The target is a DUF3471 domain-containing protein from Sphingomonadales.

Target sequence, possibly a single domain: MTIGRIFASMLLASVPMTGIAQTAEVTVPPAVLVGYAGTYQTEGPAVTVKLGLDGSFTIAPGMQEPRALRAKSDTEFTVEGTPMRVVFHPKDGKTDSLTIYRGERELHGTRVSK

Starting nanobody binder, numbered sequentially: QVQLVESGGGLVQAGGSLRLSCAASGFTSSILTMGWYRQAPGKEREFVAAIFWRGGTTYYADSVKGRFTISRDNAKNTVYLQMNSLKPEDTAVYYCAVILYDDDDGGDQYEYWGQGTQVTVSS

Co-folded model of the target and the binder:
């Protein structure tokens, strides 16, 4: 589930989910995405965040298949095909942690490598 | 040492066009992205457009979509910004930026900036 503040800018009433292309997407500069890339150890699996050479931006828990991250802001992303959200916590140009939200639960990840 | 040389700035009337160029040199690393940022007086620097060197995927700030086009010439390590339908709000110093990488997974990445070129759009 995304933070309601980010989705509230759309006219969300009655818009069907099928074929929805009218949701405003936030464009995050590549330099910011580069700073998020790396591996983070959570209370569960380590997660790997990658910015591909083609511009794809993905997260993969453990050895699982990577899933696309879609930006809702410079720091908050939804995980494609799931109800999860990922929030990065940049400080002073560096990002050493993230939080993964799944409903009411949170996983906290701390960077272990880039 | 890495150098970014911007050109093509100047004074233009609203509704006009300009084309910016930026040539990157002085490195052996590979280019991940090149792009443009701008800074108006009294404002924070903002993203304008970027292009990924492999595949040519482009990204644009909402404020310039449909008016600006980013492109590249891989052989010359040069990025271009075609700016059409210019508005007084586009007045800023435009900075070229490059992100370089040294390995296949893009893990070691370095960002470099040009000195900027002034674009002034008169009403």
């Amino acid at each position: 589930m995304t933070i309601g503040r980010i989705f509230a800018s759309m006219l969300l009433a009655s818009v069907p989910m099928t074929g929805i292309a009218q949701t405003a997407e936030v464009t995050v500069p590549p330099a910011v995405l580069v700073g998020y890339a790396g591996t983070y150890q959570t209370e569960g699996p380590a997660v790997t965040v990658k910015l591909g050479l083609d511009g794809s931006f993905t997260i993969a828990p453990g050895m699982q298949e990577p899933r696309a991250l879609r930006a809702k802001s410079d720091t908050e992303f939804t995980v494609e095909g799931t109800p999860m959200r990922v929030v990065f916590h940049p400080k002073d140009g560096k990002t050493d942690s993230l939080t993964i939200y799944r409903g009411e639960r949170e996983l906290h990840g701390t960077r272990v490598s880039k | 040492q890495v150098q970014l040389v911007e050109s093509g700035g100047g004074l233009v009337q609203a509704g006009g066009s300009l084309r910016l160029s930026c040539a990157a040199s002085g490195f052996t690393s590979s280019i991940l992205t090149m792009g443009w940022y701008r800074q108006a007086p009294g404002k924070e620097r903002e993203f304008v457009a970027a292009i990924f060197w492999r595949g040519g995927t482009t990204y644009y700030a909402d404020s310039v979509k449909g008016r600006f086009t980013i492109s590249r010439d891989n052989a010359k390590n040069t990025v271009y910004l075609q700016m059409n339908s210019l508005k007084p709000e586009d007045t800023a110093v435009y900075y070229c930026a490059v992100i370089l990488y040294d390995d296949d997974d893009g893990g070691d990445q370095y960002e470099y900036w040009g000195q900027g070129t002034q674009v002034t759009v008169s009403s």

All structures and outcomes here are computed predictions, not measurements.

Is F52L, in the binder's CDR2, expected to increase affinity for the target? No; a decrease is expected. F52 rests against target P30, L51, D54 and G55, while the leucine variant cannot be placed reliably. This patch may need a broad aromatic face. The starting nanobody remains the working design, on which the next variant is built.

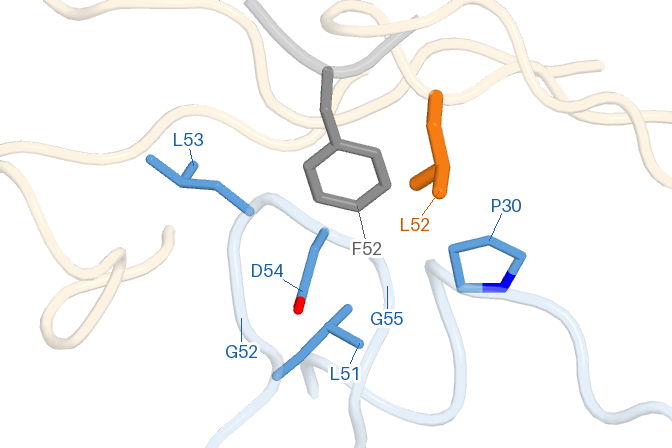
F52L beside target P30 and L51 to G55, with the old side chain gray, the new one orange and target residues blue. Dashes in these pictures mark polar contacts in a single prediction; the text counts only contacts that most of the models share.

Is predicted binding impaired by G106Q in CDR3? Not at all; it's enhanced. Glycine has no lasting contact, whereas glutamine brushes target V49, K50, L51 and K114. Its reach may help, though such light contacts explain little. The mutation is kept.

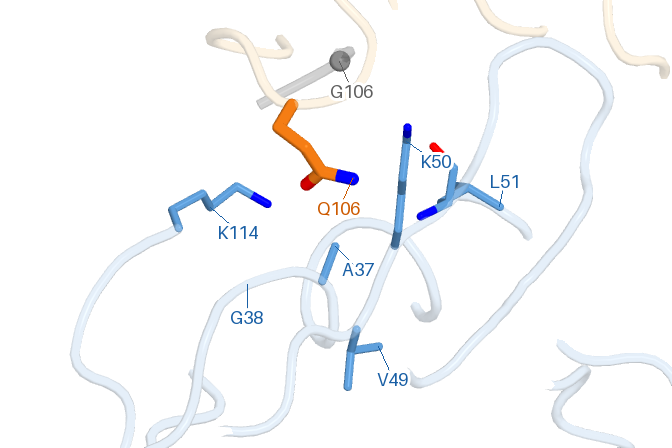
G106Q near target V49, K50, L51 and K114.

Where does the CDR3 variant E111I stand relative to the working design in predicted binding? Ahead, so it is adopted. Glutamate only grazes target A31, but isoleucine packs against A31 and V34, plausibly a better match for these nonpolar side chains. The binder also shifts: its L32 meets target L51, and its framework Y37 meets target P29 and hydrogen-bonds to the A31 backbone. Binder T33, T57 and Y59 lose contacts in exchange.

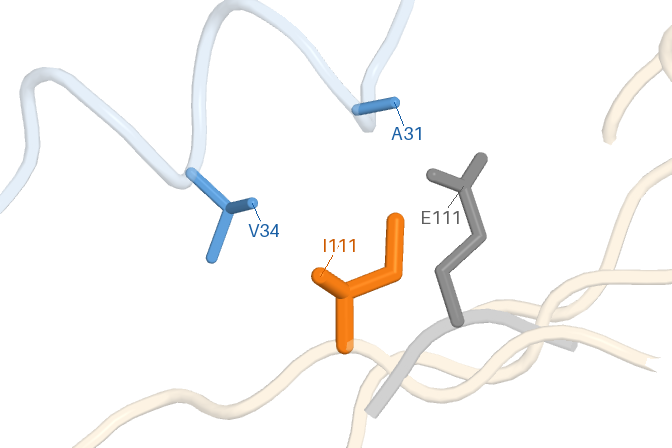
E111I beside target A31 and V34.

Would I99V in CDR3 be a step backward for this binder? Yes, predicted binding worsens sharply, and I99 stays. Isoleucine lies against target P30 and V34, and with valine no dependable pose emerges. Being one carbon shorter may leave this hydrophobic contact underfilled.

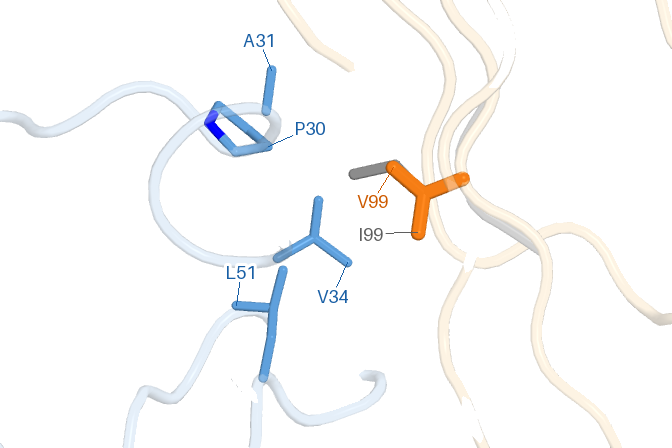
I99V among target P30, A31, V34 and L51.

Is Q109I in CDR3 expected to increase affinity? No; a large decrease is expected, so Q109 stays. Glutamine packs against target L51 and hydrogen-bonds to its backbone. Isoleucine, whose side chain cannot make that bond, settles on target V34 instead. The binder shifts, giving up the recent L32 and Y37 contacts and recovering those of T33, T57 and Y59, which suggests that Q109 helps hold the newer pose.

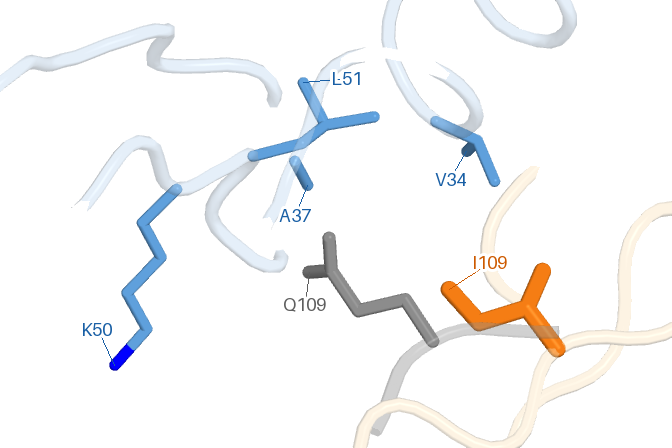
Q109I near target V34, A37, K50 and L51.

Is predicted binding impaired by F52M in CDR2 together with D108R in CDR3? Yes, severely, and both are dropped. The variant has no reliable placement. It removes the ring lying on target P30, L51, D54 and G55, and puts a positive charge where binder D108 grazes target K114. Either mutation could be responsible.

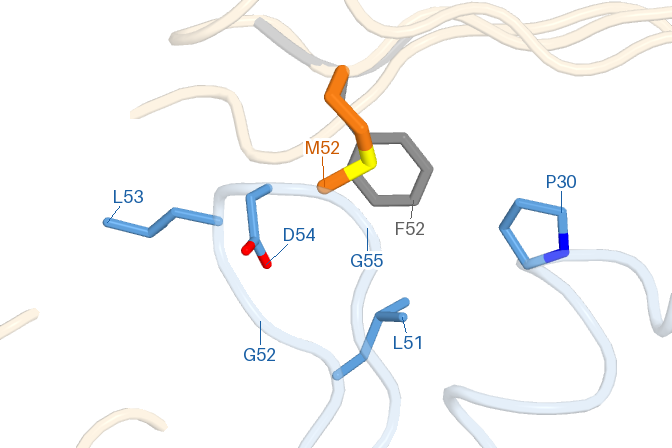
F52M laid onto the earlier design's pose, beside target P30 and L51 to G55.

Where does a variant with T57V in CDR2 and D105N in CDR3 stand in predicted binding? Ahead of the working design, which it replaces. Binder position 57 only skims target D54, before and after. N105 keeps the hydrogen bond from its own backbone to target K50, adds packing on K50 and L53, and bonds to the L51 backbone. The pose shifts, and binder Y37 leaves target P29. The contacts point toward N105, but the two mutations are not tested separately.

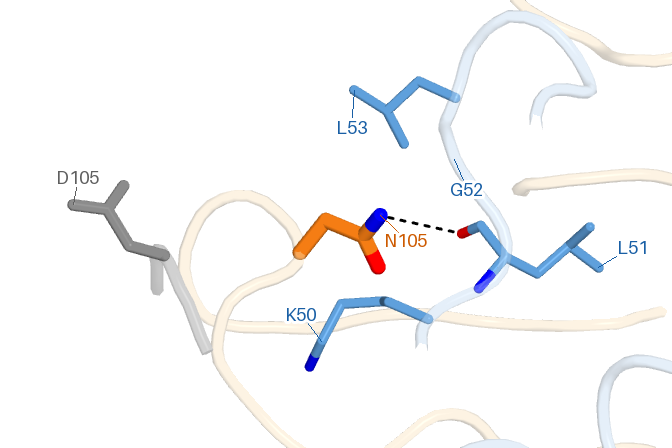
D105N beside target K50 to L53, with the old binder laid onto the new pose.

Would combining I99L, Y101F, N105D and Q109G in CDR3 be a step backward? Yes, predicted binding worsens greatly, and none is kept. L99 still meets target P30 and V34, and F101 still meets target L53. However, D105 loses steady contact and G109 merely brushes target V34, so both of their hydrogen bonds to the target L51 backbone disappear. The shifted binder also loses its Y37 and I111 contacts with target A31. These losses are a plausible cause, though no single mutation can be blamed.

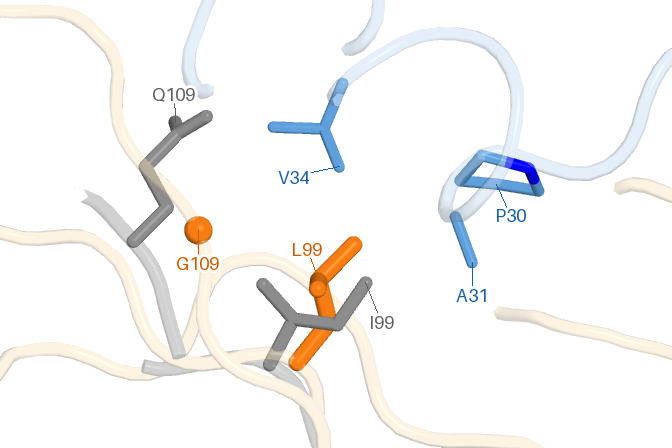
I99L and Q109G near target P30, A31 and V34, with the old binder laid onto the new pose.

Is T33I in CDR1 expected to increase affinity? No; a steep drop is expected, and T33 stays. Threonine lightly touches target P30, while the isoleucine variant finds no convincing pose. There may be too little room for the larger side chain.

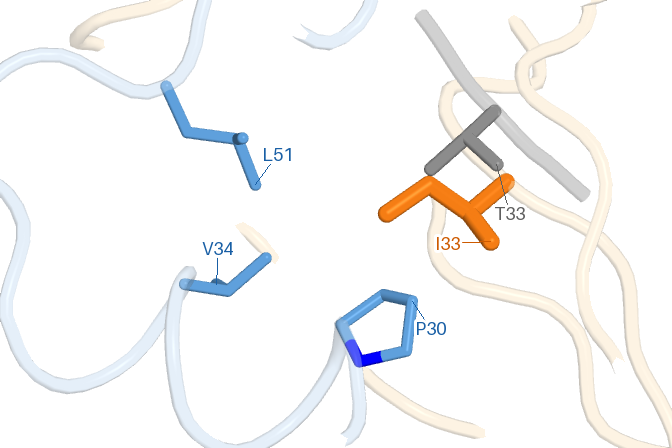
T33I near target P30, V34 and L51.

Is predicted binding impaired by G107S in CDR3? Yes, impaired, so the variant is set aside. The glycine backbone hydrogen-bonds to target K50, whereas serine only grazes target T48 and K114. In this version of the loop, losing that bond may outweigh the contact that binder Y37 regains with target P29 as the pose shifts.

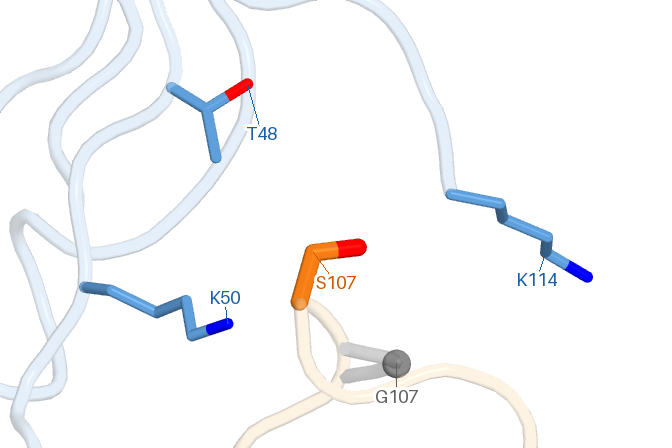
G107S near target T48, K50 and K114.

Where does the CDR2 variant F52N stand in predicted binding? Far behind the working design, and it is discarded. Asparagine hydrogen-bonds to the target L53 backbone and still meets G55, but gives up the ring's packing on P30, L51 and D54. The binder moves, and its Y37 and Q109 lose their hydrogen bonds. A new polar contact apparently cannot replace the aromatic surface.

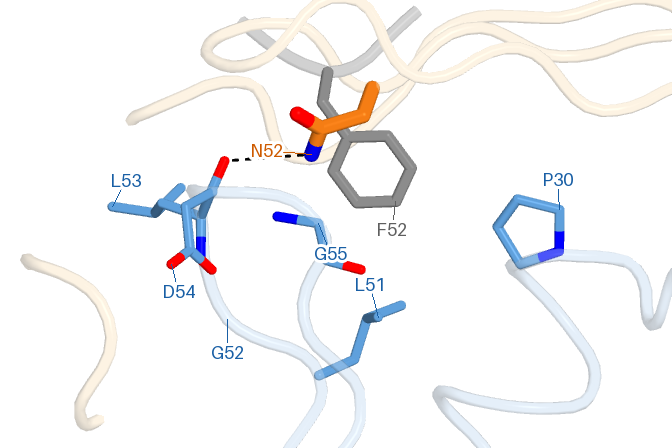
F52N beside target P30 and L51 to G55.

Would N105Q in CDR3 be a step backward? Yes, predicted binding worsens, so N105 stays. Asparagine bonds to target K50 and L51 and packs against K50 and L53, while glutamine, in a shifted pose, scarcely reaches K50. The extra carbon probably puts the same amide group out of position.

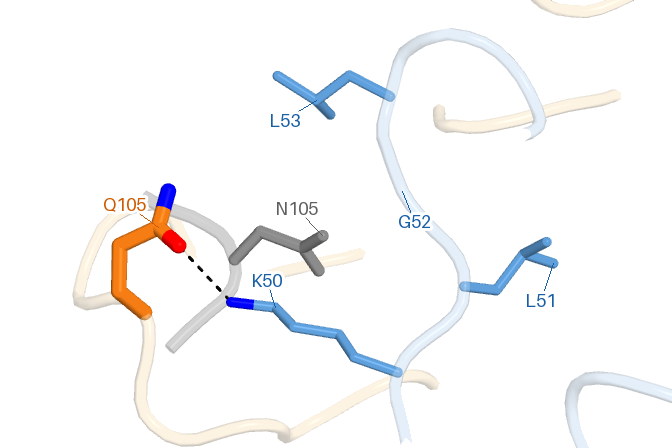
N105Q beside target K50 to L53.

Is F52L expected to increase affinity in the present working design? No; a large decrease is expected, and it is rejected again. Without the ring against target P30, L51, D54 and G55, the binder once more has no trustworthy pose. Hydrophobicity alone seems insufficient at this CDR2 position.

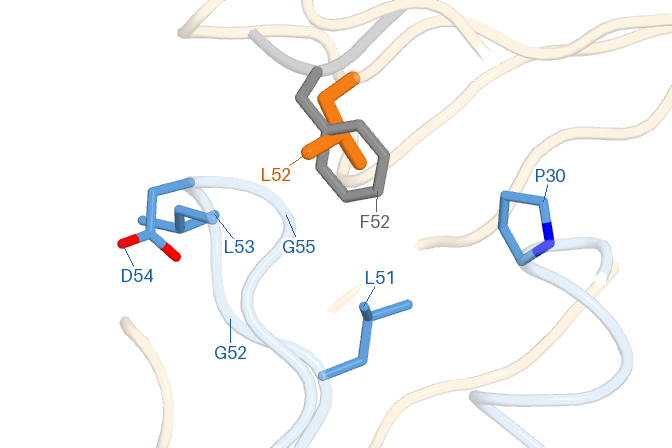
F52L beside target P30 and L51 to G55.

Is predicted binding impaired by F52W and Y59L in CDR2 with N105D and G107S in CDR3? Not at all; it's enhanced, and all four are carried forward. W52 keeps the packing on target P30 and G55, trades L51 and D54 for L53, and hydrogen-bonds to the target G52 backbone. Tryptophan offers both an aromatic face and a hydrogen-bond donor, which may suit this loop. L59 packs against target T27, which tyrosine only brushes.

In the shifted pose, D105 exchanges asparagine's contacts with target K50, L51 and L53 for a salt bridge with target K114, and binder D108 pairs with that lysine too. S107 loses glycine's bond to target K50 and skims G38, T48 and K114. Since G107S alone is unfavorable, its cost is either offset or dependent on context, and the credit belongs to the combination.

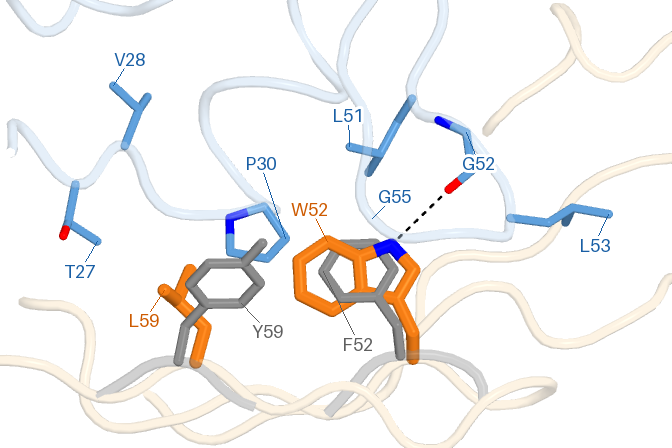
F52W and Y59L near target T27, P30, G52, L53 and G55.

Where does a variant with W52F and R54S in CDR2 plus I99G and Q109G in CDR3 stand in predicted binding? Behind the working design, which is unchanged. F52 recovers its earlier packing but lacks the bond to target G52, and S54 rests on target L53, which arginine only grazes. The glycines give up I99's packing on target P30 and V34 and Q109's hold on target K50 and L51. As the pose shifts, binder Y101 leaves target L53 for A37 and the L51 backbone, apparently too little compensation. The individual effects cannot be separated.

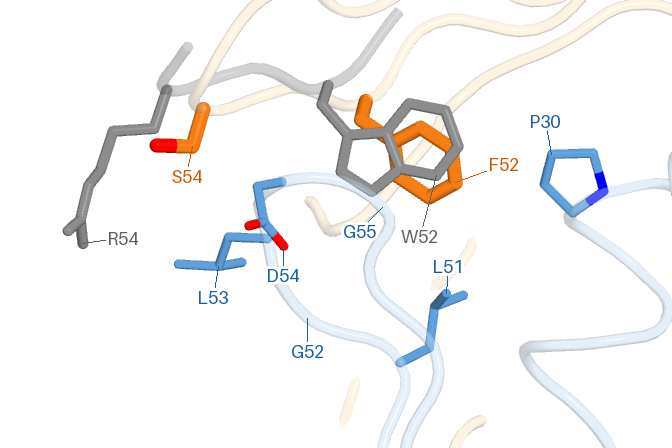
W52F and R54S beside target P30 and L51 to G55.

Would Y110Q in CDR3 be a step backward? No, it is a predicted step forward and is kept. Both side chains only brush target V34. Elsewhere, binder Q109 gains packing on target A37, while binder L32 loses target L53. The contacts do not clearly explain the gain.

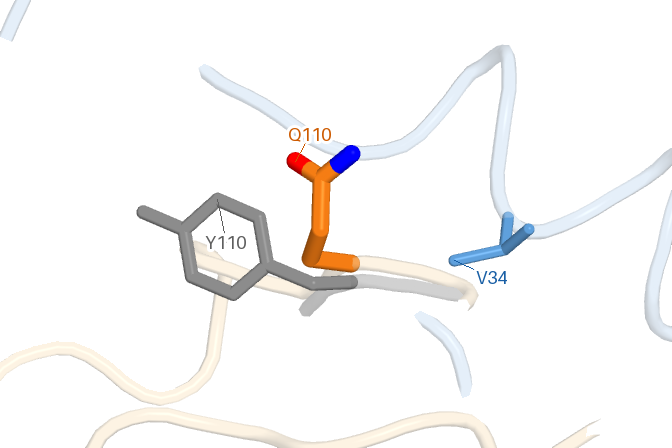
Y110Q near target V34.

Is Q106G in CDR3 expected to increase affinity? No; a decrease is expected, so Q106 stays. Glutamine lightly touches target K50 and L53, and glycine makes similarly faint contact with A37, G38, V49 and K50. However, binder Q109 loses its packing on target K50, so Q106 may act indirectly by supporting the loop. This agrees with the earlier gain from G106Q.

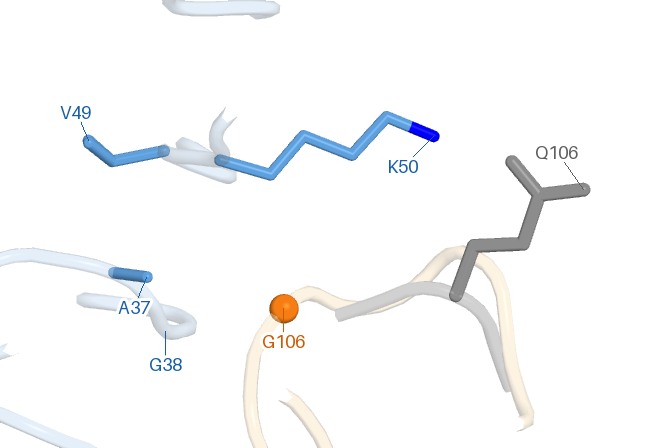
Q106G near target A37, G38, V49 and K50, with the old binder laid onto the new pose.

The best design overall carries F52W, T57V, Y59L, G106Q, G107S, Y110Q and E111I, with position 105 back at its original aspartate. It is predicted to bind far better than the starting nanobody, and its interface is modelled with confidence.

Final sequence: QVQLVESGGGLVQAGGSLRLSCAASGFTSSILTMGWYRQAPGKEREFVAAIWWRGGVTLYADSVKGRFTISRDNAKNTVYLQMNSLKPEDTAVYYCAVILYDDDDQSDQQIYWGQGTQVTVSS

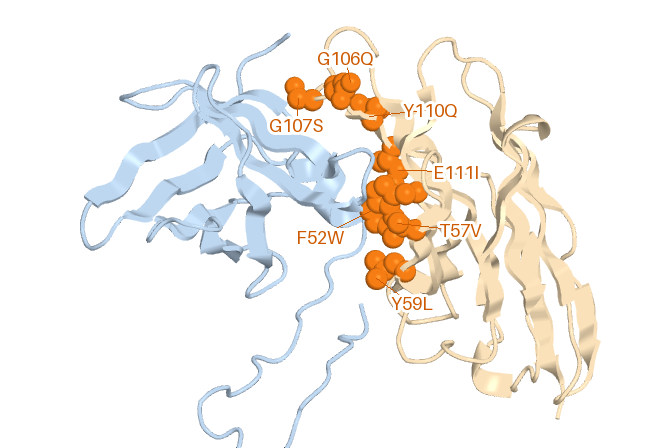
The final complex, with the target pale blue, the binder pale orange and side chains that differ from the start as orange spheres.

The predictions favor a binder that covers target P30, A31 and V34 with nonpolar side chains, notably I99 and I111, supported by A50 and framework Y37, F47 and W113. They favor an aromatic ring at binder position 52, between target P30 and the stretch from L51 to G55, with tryptophan in the best combination. Along that stretch, binder L32, R54 and Y101 supply packing, while Q109 hydrogen-bonds to the target L51 backbone. Glutamine is also preferred at binder positions 106 and 110, despite little direct contact. Binder position 105 depends on its surroundings: asparagine can engage target K50, L51 and L53, or aspartate can pair with target K114.

In the binder, the predictions argue against nonaromatic residues at 52, a smaller side chain at 99, isoleucine at 33 or 109, glutamine at 105, glycine at 106, and serine at 107 introduced alone.